Q: The target is Spore-associated protein A from Actinoplanes, possibly only one domain of it: MLKTRIGAAAVALAAGVTTIATGSAPAIAADVNPYSASAICGSGYSVIDKQVSEGEYYMYLLYNSSNGKNCAVTLKQANLGTKTLTDVYLIGQKNAGAAEDYGKFEYYAGPVYLYAPNECIQWGGFATVGGSTYYYNSPWEHCG
The binder is a 94-residue minibinder, which starts as: KISNFLATILKRLVKKGKMDTKSFEELLKEVLDDEEWKKVFEKIKGLPLEEQAEAVGEALAKAIETSKDLQIVLMAIYEIAEYRDDYDDNDDKN

The two are predicted to dock like this:
Amino acid sequence: MLKTRIGAAAVALAAGVTTIATGSAPAIAADVNPYSASAICGSGYSVIDKQVSEGEYYMYLLYNSSNGKNCAVTLKQANLGTKTLTDVYLIGQKNAGAAEDYGKFEYYAGPVYLYAPNECIQWGGFATVGGSTYYYNSPWEHCG
Amino acid sequence: KISNFLATILKRLVKKGKMDTKSFEELLKEVLDDEEWKKVFEKIKGLPLEEQAEAVGEALAKAIETSKDLQIVLMAIYEIAEYRDDYDDNDDKN
Repeated sequence: MLKTRIGAAAVALAAGVTTIATGSAPAIAADVNPYSASAICGSGYSVIDKQVSEGEYYMYLLYNSSNGKNCAVTLKQANLGTKTLTDVYLIGQKNAGAAEDYGKFEYYAGPVYLYAPNECIQWGGFATVGGSTYYYNSPWEHCG
Repeated sequence: KISNFLATILKRLVKKGKMDTKSFEELLKEVLDDEEWKKVFEKIKGLPLEEQAEAVGEALAKAIETSKDLQIVLMAIYEIAEYRDDYDDNDDKN
């Protein structure tokens, strides 16, 4: 992300700005999602994995050791407050089943939960920006 | 299992009126090669739509195991479902 938007405030700070427009890259912060994945998943869940596509999504996998469940969330990084197609899923490799949250959402998809002790899971989803869909699909992992 | 996951998505889309036999033909053509999609489609085209969804989910999962990425298959599913203008988008949570 930050190649064109590094320190918009810092560039503004450096800039008396107007002279810099020709010689500097303006840095514009991506939309800041006001939601936290751990708050969405609830008490007891801590982040154990993350996948980032700057300007499109942050996806989180969380785990709660008290109840043994996985939780997954897709946080949008564009079009916040506008409903766009967003998805998050968890799949167990053996018998745990699957969970998905798919819809037109303003901020995030999820939470989705899956109890998958002693089997690998796959997780991921997508976000939509500018008519394009940006996906993540993990390998089978977190097998314990 | 990926096949159960895909079948669940396809059955949901059938219940919402976003997928039918024609949609499944298009989806199979998109993901499978010419010989495989025809074979699968001939097997399913006379079945109830929920049974079609289950068999298609199995065929797509097999393609993922051998040659296709899950994200390509998911994209094809949702693009075909969105093409059918009868989708009700009243999801207003989040």
Where on the target does the binder sit?

A: Mostly on a face of strands, around Tyr89, Ile91, Glu100, Tyr102, Phe126 and Tyr135, with nearby loops such as Gln93-Lys94 and Glu106-Tyr107-Tyr108. It is a surface rich in tyrosine, with acidic spots at Glu100 and Asp101. The structures and binding effects described here are all computed; none is a laboratory measurement. For the starting binder, the model does not settle on a dependable placement, so its contacts cannot be listed.

Q: The first step is p.Lys93Asn, in the loop near the binder's C-terminus. What does swapping a long, charged side chain for a short, neutral one do?

A: With no dependable placement, nothing certain can be said of what Lys93 touches. The mutation is predicted to leave the stability of the complex about the same, so the parent sequence keeps its lysine. Asn93 has no reliable contacts either, and the model offers no reason for the tie.

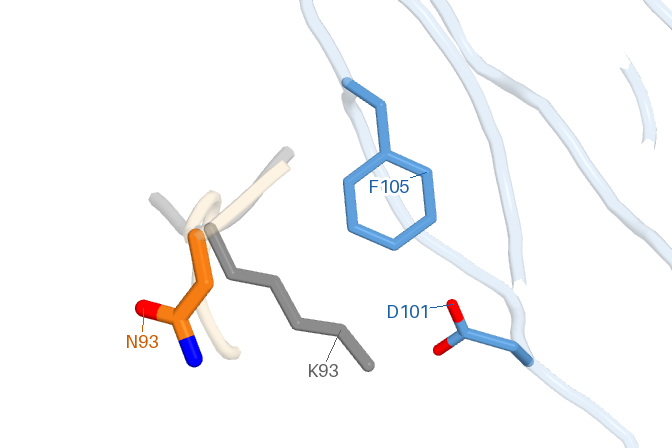
Close-up of p.Lys93Asn near target Asp101 and Phe105, with the old side chain gray, the new one orange and the target's residues blue. In every panel, a dashed line is a polar contact in that particular model; some don't hold up in repeat predictions, and the text doesn't count them.

Q: Next is p.Lys1Arg, at the binder's N-terminus. Does it matter which positive side chain sits there?

A: The contacts of Lys1 are also unknown. Arginine is predicted to destabilize the complex, and the parent sequence is unchanged. The placement remains unsettled, and since the charge is the same, charge alone does not account for the result.

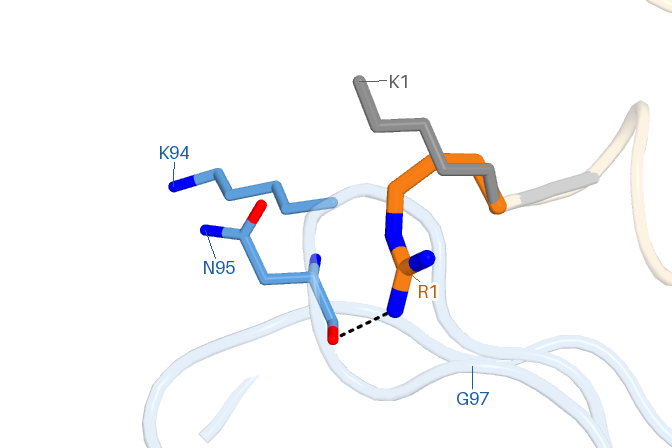
Close-up of p.Lys1Arg, the old binder laid onto the new pose, near target Lys94, Asn95 and Gly97.

Q: In helix 5, p.Tyr78Met trades an aromatic ring for a flexible, greasy chain. How does that fare?

A: What Tyr78 touches is not yet clear. The complex is predicted to be destabilized by this mutation, so Tyr78 stays. Met78 gains no dependable contacts; one possible reason is that methionine has neither the ring nor the hydroxyl of tyrosine.

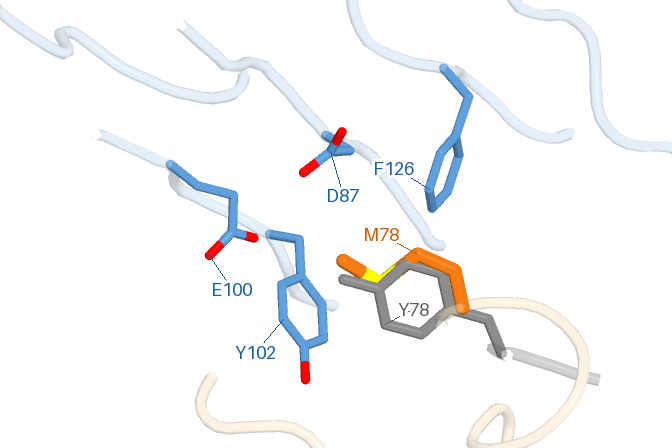
Close-up of p.Tyr78Met near target Asp87, Glu100, Tyr102 and Phe126.

Q: And p.Asp92Leu, back in the C-terminal loop, where an acid becomes a greasy side chain?

A: Asp92 has no contacts that can be named with confidence. Leucine here is predicted to destabilize the complex, and the parent sequence keeps the aspartate. The new placement is no clearer, so the contacts do not explain the loss.

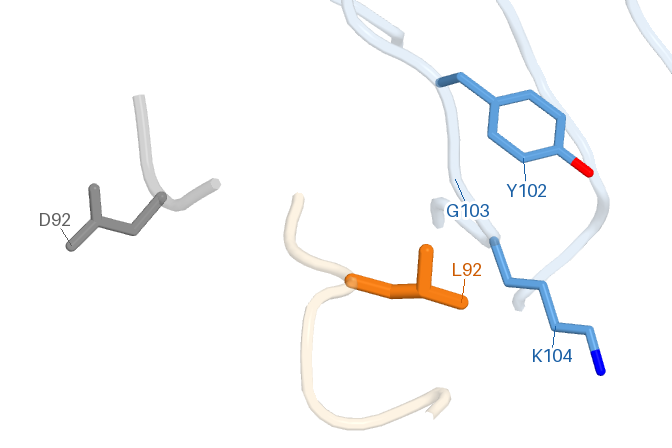
Close-up of p.Asp92Leu, the old binder laid onto the new pose, near target Tyr102, Gly103 and Lys104.

Q: The next step returns to helix 5 with p.Tyr78Asn. Could a small polar side chain serve there?

A: Tyr78's partners are still unresolved. A destabilized complex is predicted, and the tyrosine is retained. Asn78 shows no reliable contacts. Like methionine, asparagine lacks an aromatic ring, which may be what this position misses.

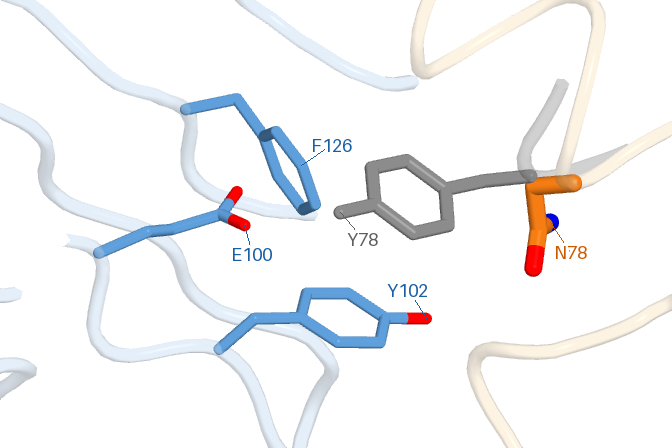
Close-up of p.Tyr78Asn near target Glu100, Tyr102 and Phe126.

Q: At the N-terminus, p.Lys1Asn removes the positive charge altogether. What follows?

A: Lys1 has no contacts that can be trusted. Asparagine is predicted to stabilize the complex strongly, and it enters the parent sequence. The binder now has a dependable placement, in which the backbone of Asn1 hydrogen-bonds with the backbone of target Gly92. Because the side chain does not make that bond, the contacts do not show why asparagine does better than lysine or arginine.

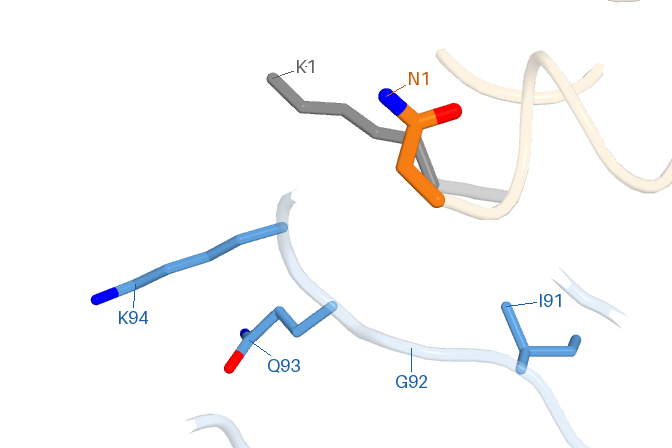
Close-up of p.Lys1Asn near target Ile91, Gly92, Gln93 and Lys94.

Q: With Asn1 in the parent sequence, the next step is p.Gln71Ser in helix 5. What does the shorter side chain change?

A: Gln71 lies against target Tyr135 and Asn137. Serine is predicted to destabilize the complex and is not kept. Ser71 still touches Tyr135 and hydrogen-bonds to Tyr89 and to the backbone of Tyr136. Elsewhere, though, Asn1 loses its bond with Gly92 and Leu70 its contact with Asn137, losses that may outweigh the new bonds.

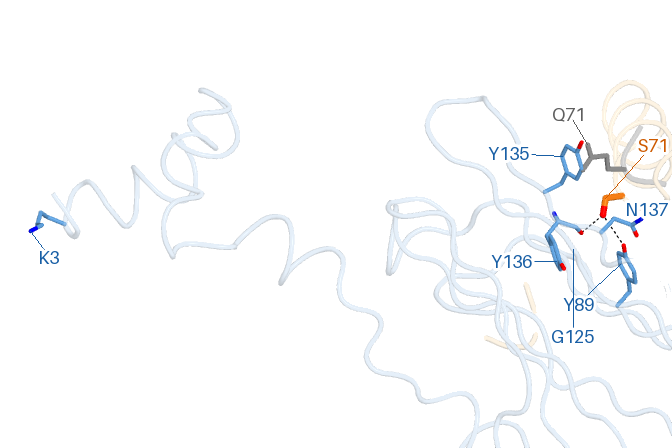
Close-up of p.Gln71Ser near target Lys3, Tyr89, Gly125, Tyr135, Tyr136 and Asn137.

Q: What about p.Asp89Phe, which puts a large aromatic ring in the C-terminal loop?

A: Asp89 makes only slight contact with target Lys83 and Lys104. The mutation is predicted to destabilize the complex, and the aspartate remains. Phe89 does rest against Lys104, but it gives up a negative charge near two lysines, a plausible cost.

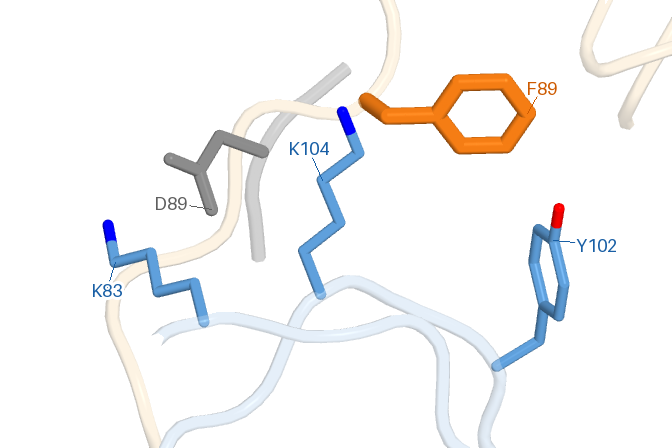
Close-up of p.Asp89Phe near target Lys83, Tyr102 and Lys104.

Q: p.Asp33Ala lies in a loop. Is that residue part of the interface?

A: Asp33 has no lasting contact with the target. Even so, alanine is predicted to destabilize the complex severely, and the parent sequence stands. The dependable placement disappears. No lost contact explains this; an effect within the binder itself is possible but not shown.

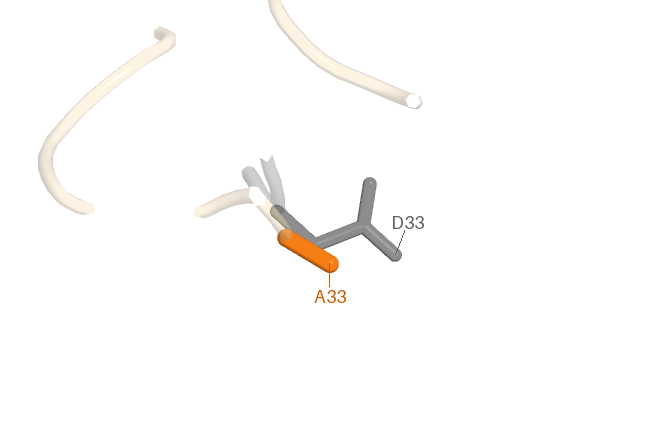
Close-up of p.Asp33Ala, with no target residue close enough to be drawn.

Q: Position 71 comes up again with p.Gln71Leu. Does a greasy side chain suit the tyrosines there?

A: In the parent sequence, Gln71 touches Tyr135 and Asn137. Leucine is predicted to be strongly destabilizing, so glutamine stays. No trustworthy contacts remain to describe. Leucine is similar in size to glutamine but cannot hydrogen-bond through its side chain; whether that is the cause is uncertain.

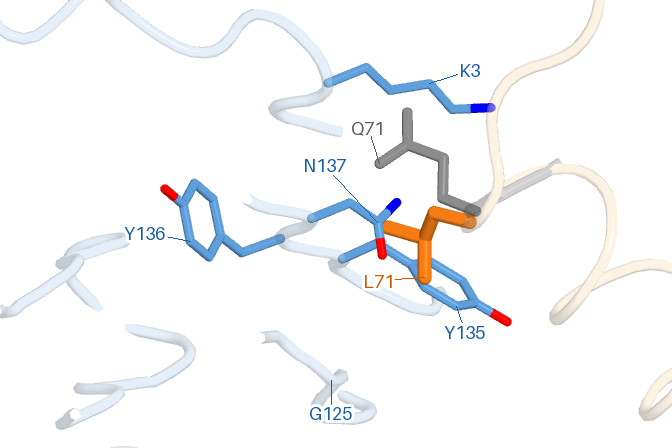
Close-up of p.Gln71Leu, the variant laid onto the earlier design's pose, near target Lys3, Gly125, Tyr135, Tyr136 and Asn137.

Q: Helix 1 is next, with p.Phe5Lys. Can a charged chain replace the ring?

A: Phe5 nestles against target Tyr89, Ile91, Ala98 and Glu100. Its replacement by lysine is predicted to destabilize the complex by a wide margin, and Phe5 is kept. The placement is lost. A charged side chain is probably a poor match for the greasy part of this patch.

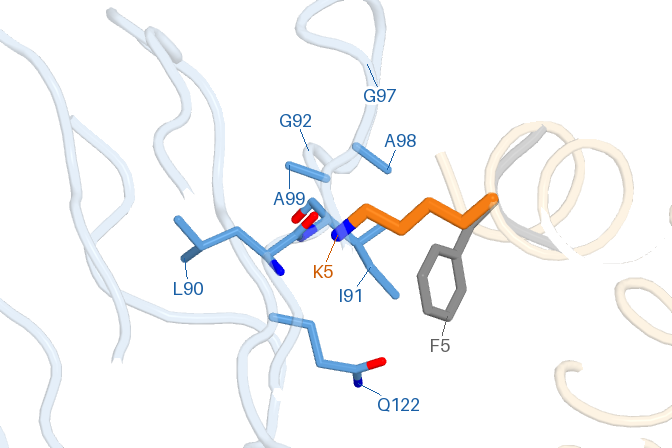
Close-up of p.Phe5Lys, the variant laid onto the earlier design's pose, near target Leu90, Ile91, Gly92, Gly97, Ala98, Ala99 and Gln122.

Q: p.Glu82Asp, in helix 5, keeps the charge and shortens the side chain. Is that small change tolerated?

A: Glu82 makes light contact with target Leu85, Tyr102 and Lys104. Aspartate is predicted to destabilize the complex, so the glutamate remains. Asp82 holds no steady contact, perhaps because it is shorter. Binder Asp69 gains a hydrogen bond to Asn137, without offsetting the predicted loss.

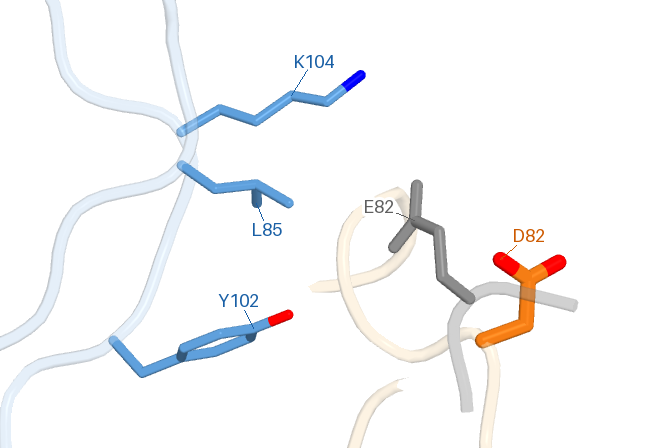
Close-up of p.Glu82Asp near target Leu85, Tyr102 and Lys104.

Q: At position 5, what does p.Phe5Asn do, being polar but uncharged?

A: The side chain at stake is the one resting on Tyr89, Ile91, Ala98 and Glu100. Asparagine is predicted to destabilize the complex greatly, and the parent sequence does not change. Again no dependable placement survives. Asparagine is smaller and more polar than phenylalanine, so it likely fills the patch poorly.

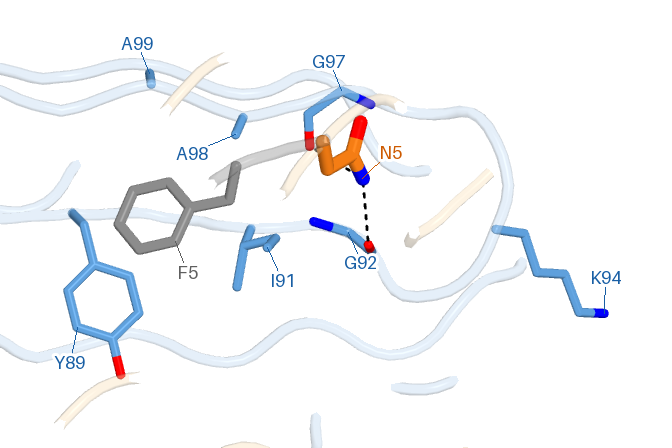
Close-up of p.Phe5Asn near target Tyr89, Ile91, Gly92, Lys94, Gly97, Ala98 and Ala99.

Q: Then p.Phe5His, which keeps an aromatic ring. Is a ring enough?

A: Phe5 has the same four partners as before. Histidine, too, is predicted to destabilize the complex to a large degree, and Phe5 stays. The binder takes up a different placement, where His5 sits against Tyr135 and Asn137 and hydrogen-bonds to Asn137. The ring's added polarity may be what makes it unsuited to the original patch.

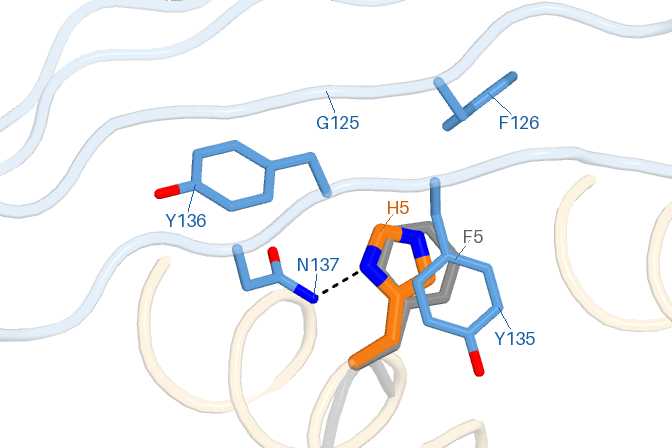
Close-up of p.Phe5His, the old binder laid onto the new pose, near target Gly125, Phe126, Tyr135, Tyr136 and Asn137.

Q: p.Gln71Pro puts a rigid, compact ring in helix 5. What happens?

A: Gln71 starts from its contacts with Tyr135 and Asn137. Proline is predicted to stabilize the complex, and it joins the parent sequence. Pro71 touches Tyr89 as well as those two, while Asp69 and Ile72 gain contacts with Tyr135. There are losses: Ile9 and Arg12 let go of Glu100, and Leu70 of Asn137. A compact nonpolar ring may suit the tyrosines, but since leucine fares badly, greasiness alone is not the answer.

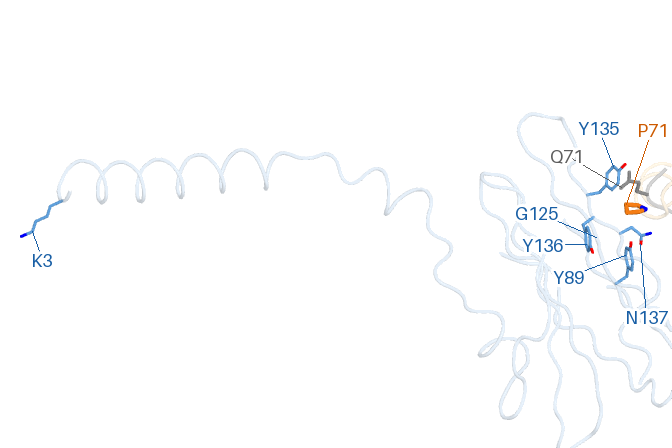
Close-up of p.Gln71Pro near target Lys3, Tyr89, Gly125, Tyr135, Tyr136 and Asn137.

Q: With Pro71 in place, the next step is p.Leu74His, also in helix 5. What does a polar ring do there?

A: Leu74 rests on target Tyr89. Histidine is predicted to stabilize the complex, and it is carried forward. The binder shifts: His74 touches Tyr89 and Tyr135 and hydrogen-bonds to Glu100 and Tyr135. Ile9 and Arg12 regain Glu100, and Met75 reaches Tyr135, while Asp69 loses Tyr135 and Pro71 loses Tyr89. Histidine probably helps by pairing an aromatic ring with hydrogen-bonding ability.

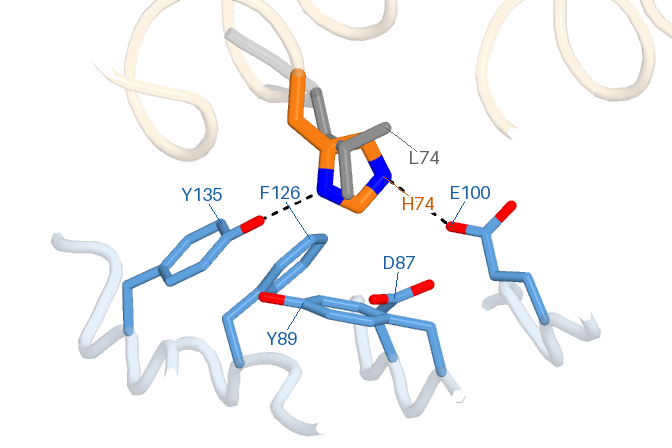
Close-up of p.Leu74His near target Asp87, Tyr89, Glu100, Phe126 and Tyr135.

Q: Which sequence is the overall best?

A: It is the one carrying p.Lys1Asn + p.Gln71Pro + p.Leu74His, predicted to form a far more stable complex than the start: NISNFLATILKRLVKKGKMDTKSFEELLKEVLDDEEWKKVFEKIKGLPLEEQAEAVGEALAKAIETSKDLPIVHMAIYEIAEYRDDYDDNDDKN

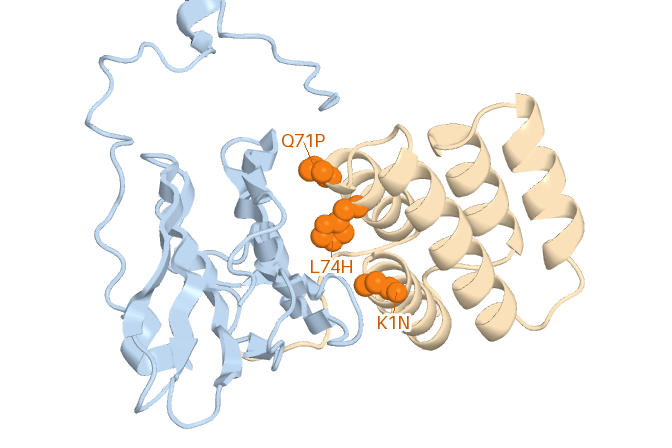
The whole final complex, target pale blue and binder pale orange, with the side chains that differ from the start shown as orange spheres.

Q: So what does this target want from a binder?

A: The predictions favor a greasy aromatic anchor at position 5, where Phe5 meets Tyr89, Ile91, Ala98 and Glu100; lysine, asparagine and histidine all fare much worse. Around Glu100 they favor partners that can bond to it: in the final model Arg12 forms a salt bridge, and His74 and Tyr78 form hydrogen bonds. Arg12 is never varied, so its importance is inferred from contacts alone.

Along helix 5, proline is favored at 71 over glutamine, serine and leucine, and histidine over leucine at 74, at least with Pro71 present. Tyrosine is favored at 78 over methionine and asparagine, and glutamate at 82 over the shorter aspartate; in the final model both reach Tyr102. At the N-terminus, asparagine is favored over lysine and arginine, for reasons the contacts leave open.

In the C-terminal loop, Lys93 pairs with Asp101 in the final model, yet asparagine does about as well when tried in the starting sequence. Asn94 bonds there too, but is untested. The predictions advise against polar replacements for Phe5, against greasy ones for Asp89 and Asp92, and against assuming that a residue without target contacts, such as Asp33, is free to change.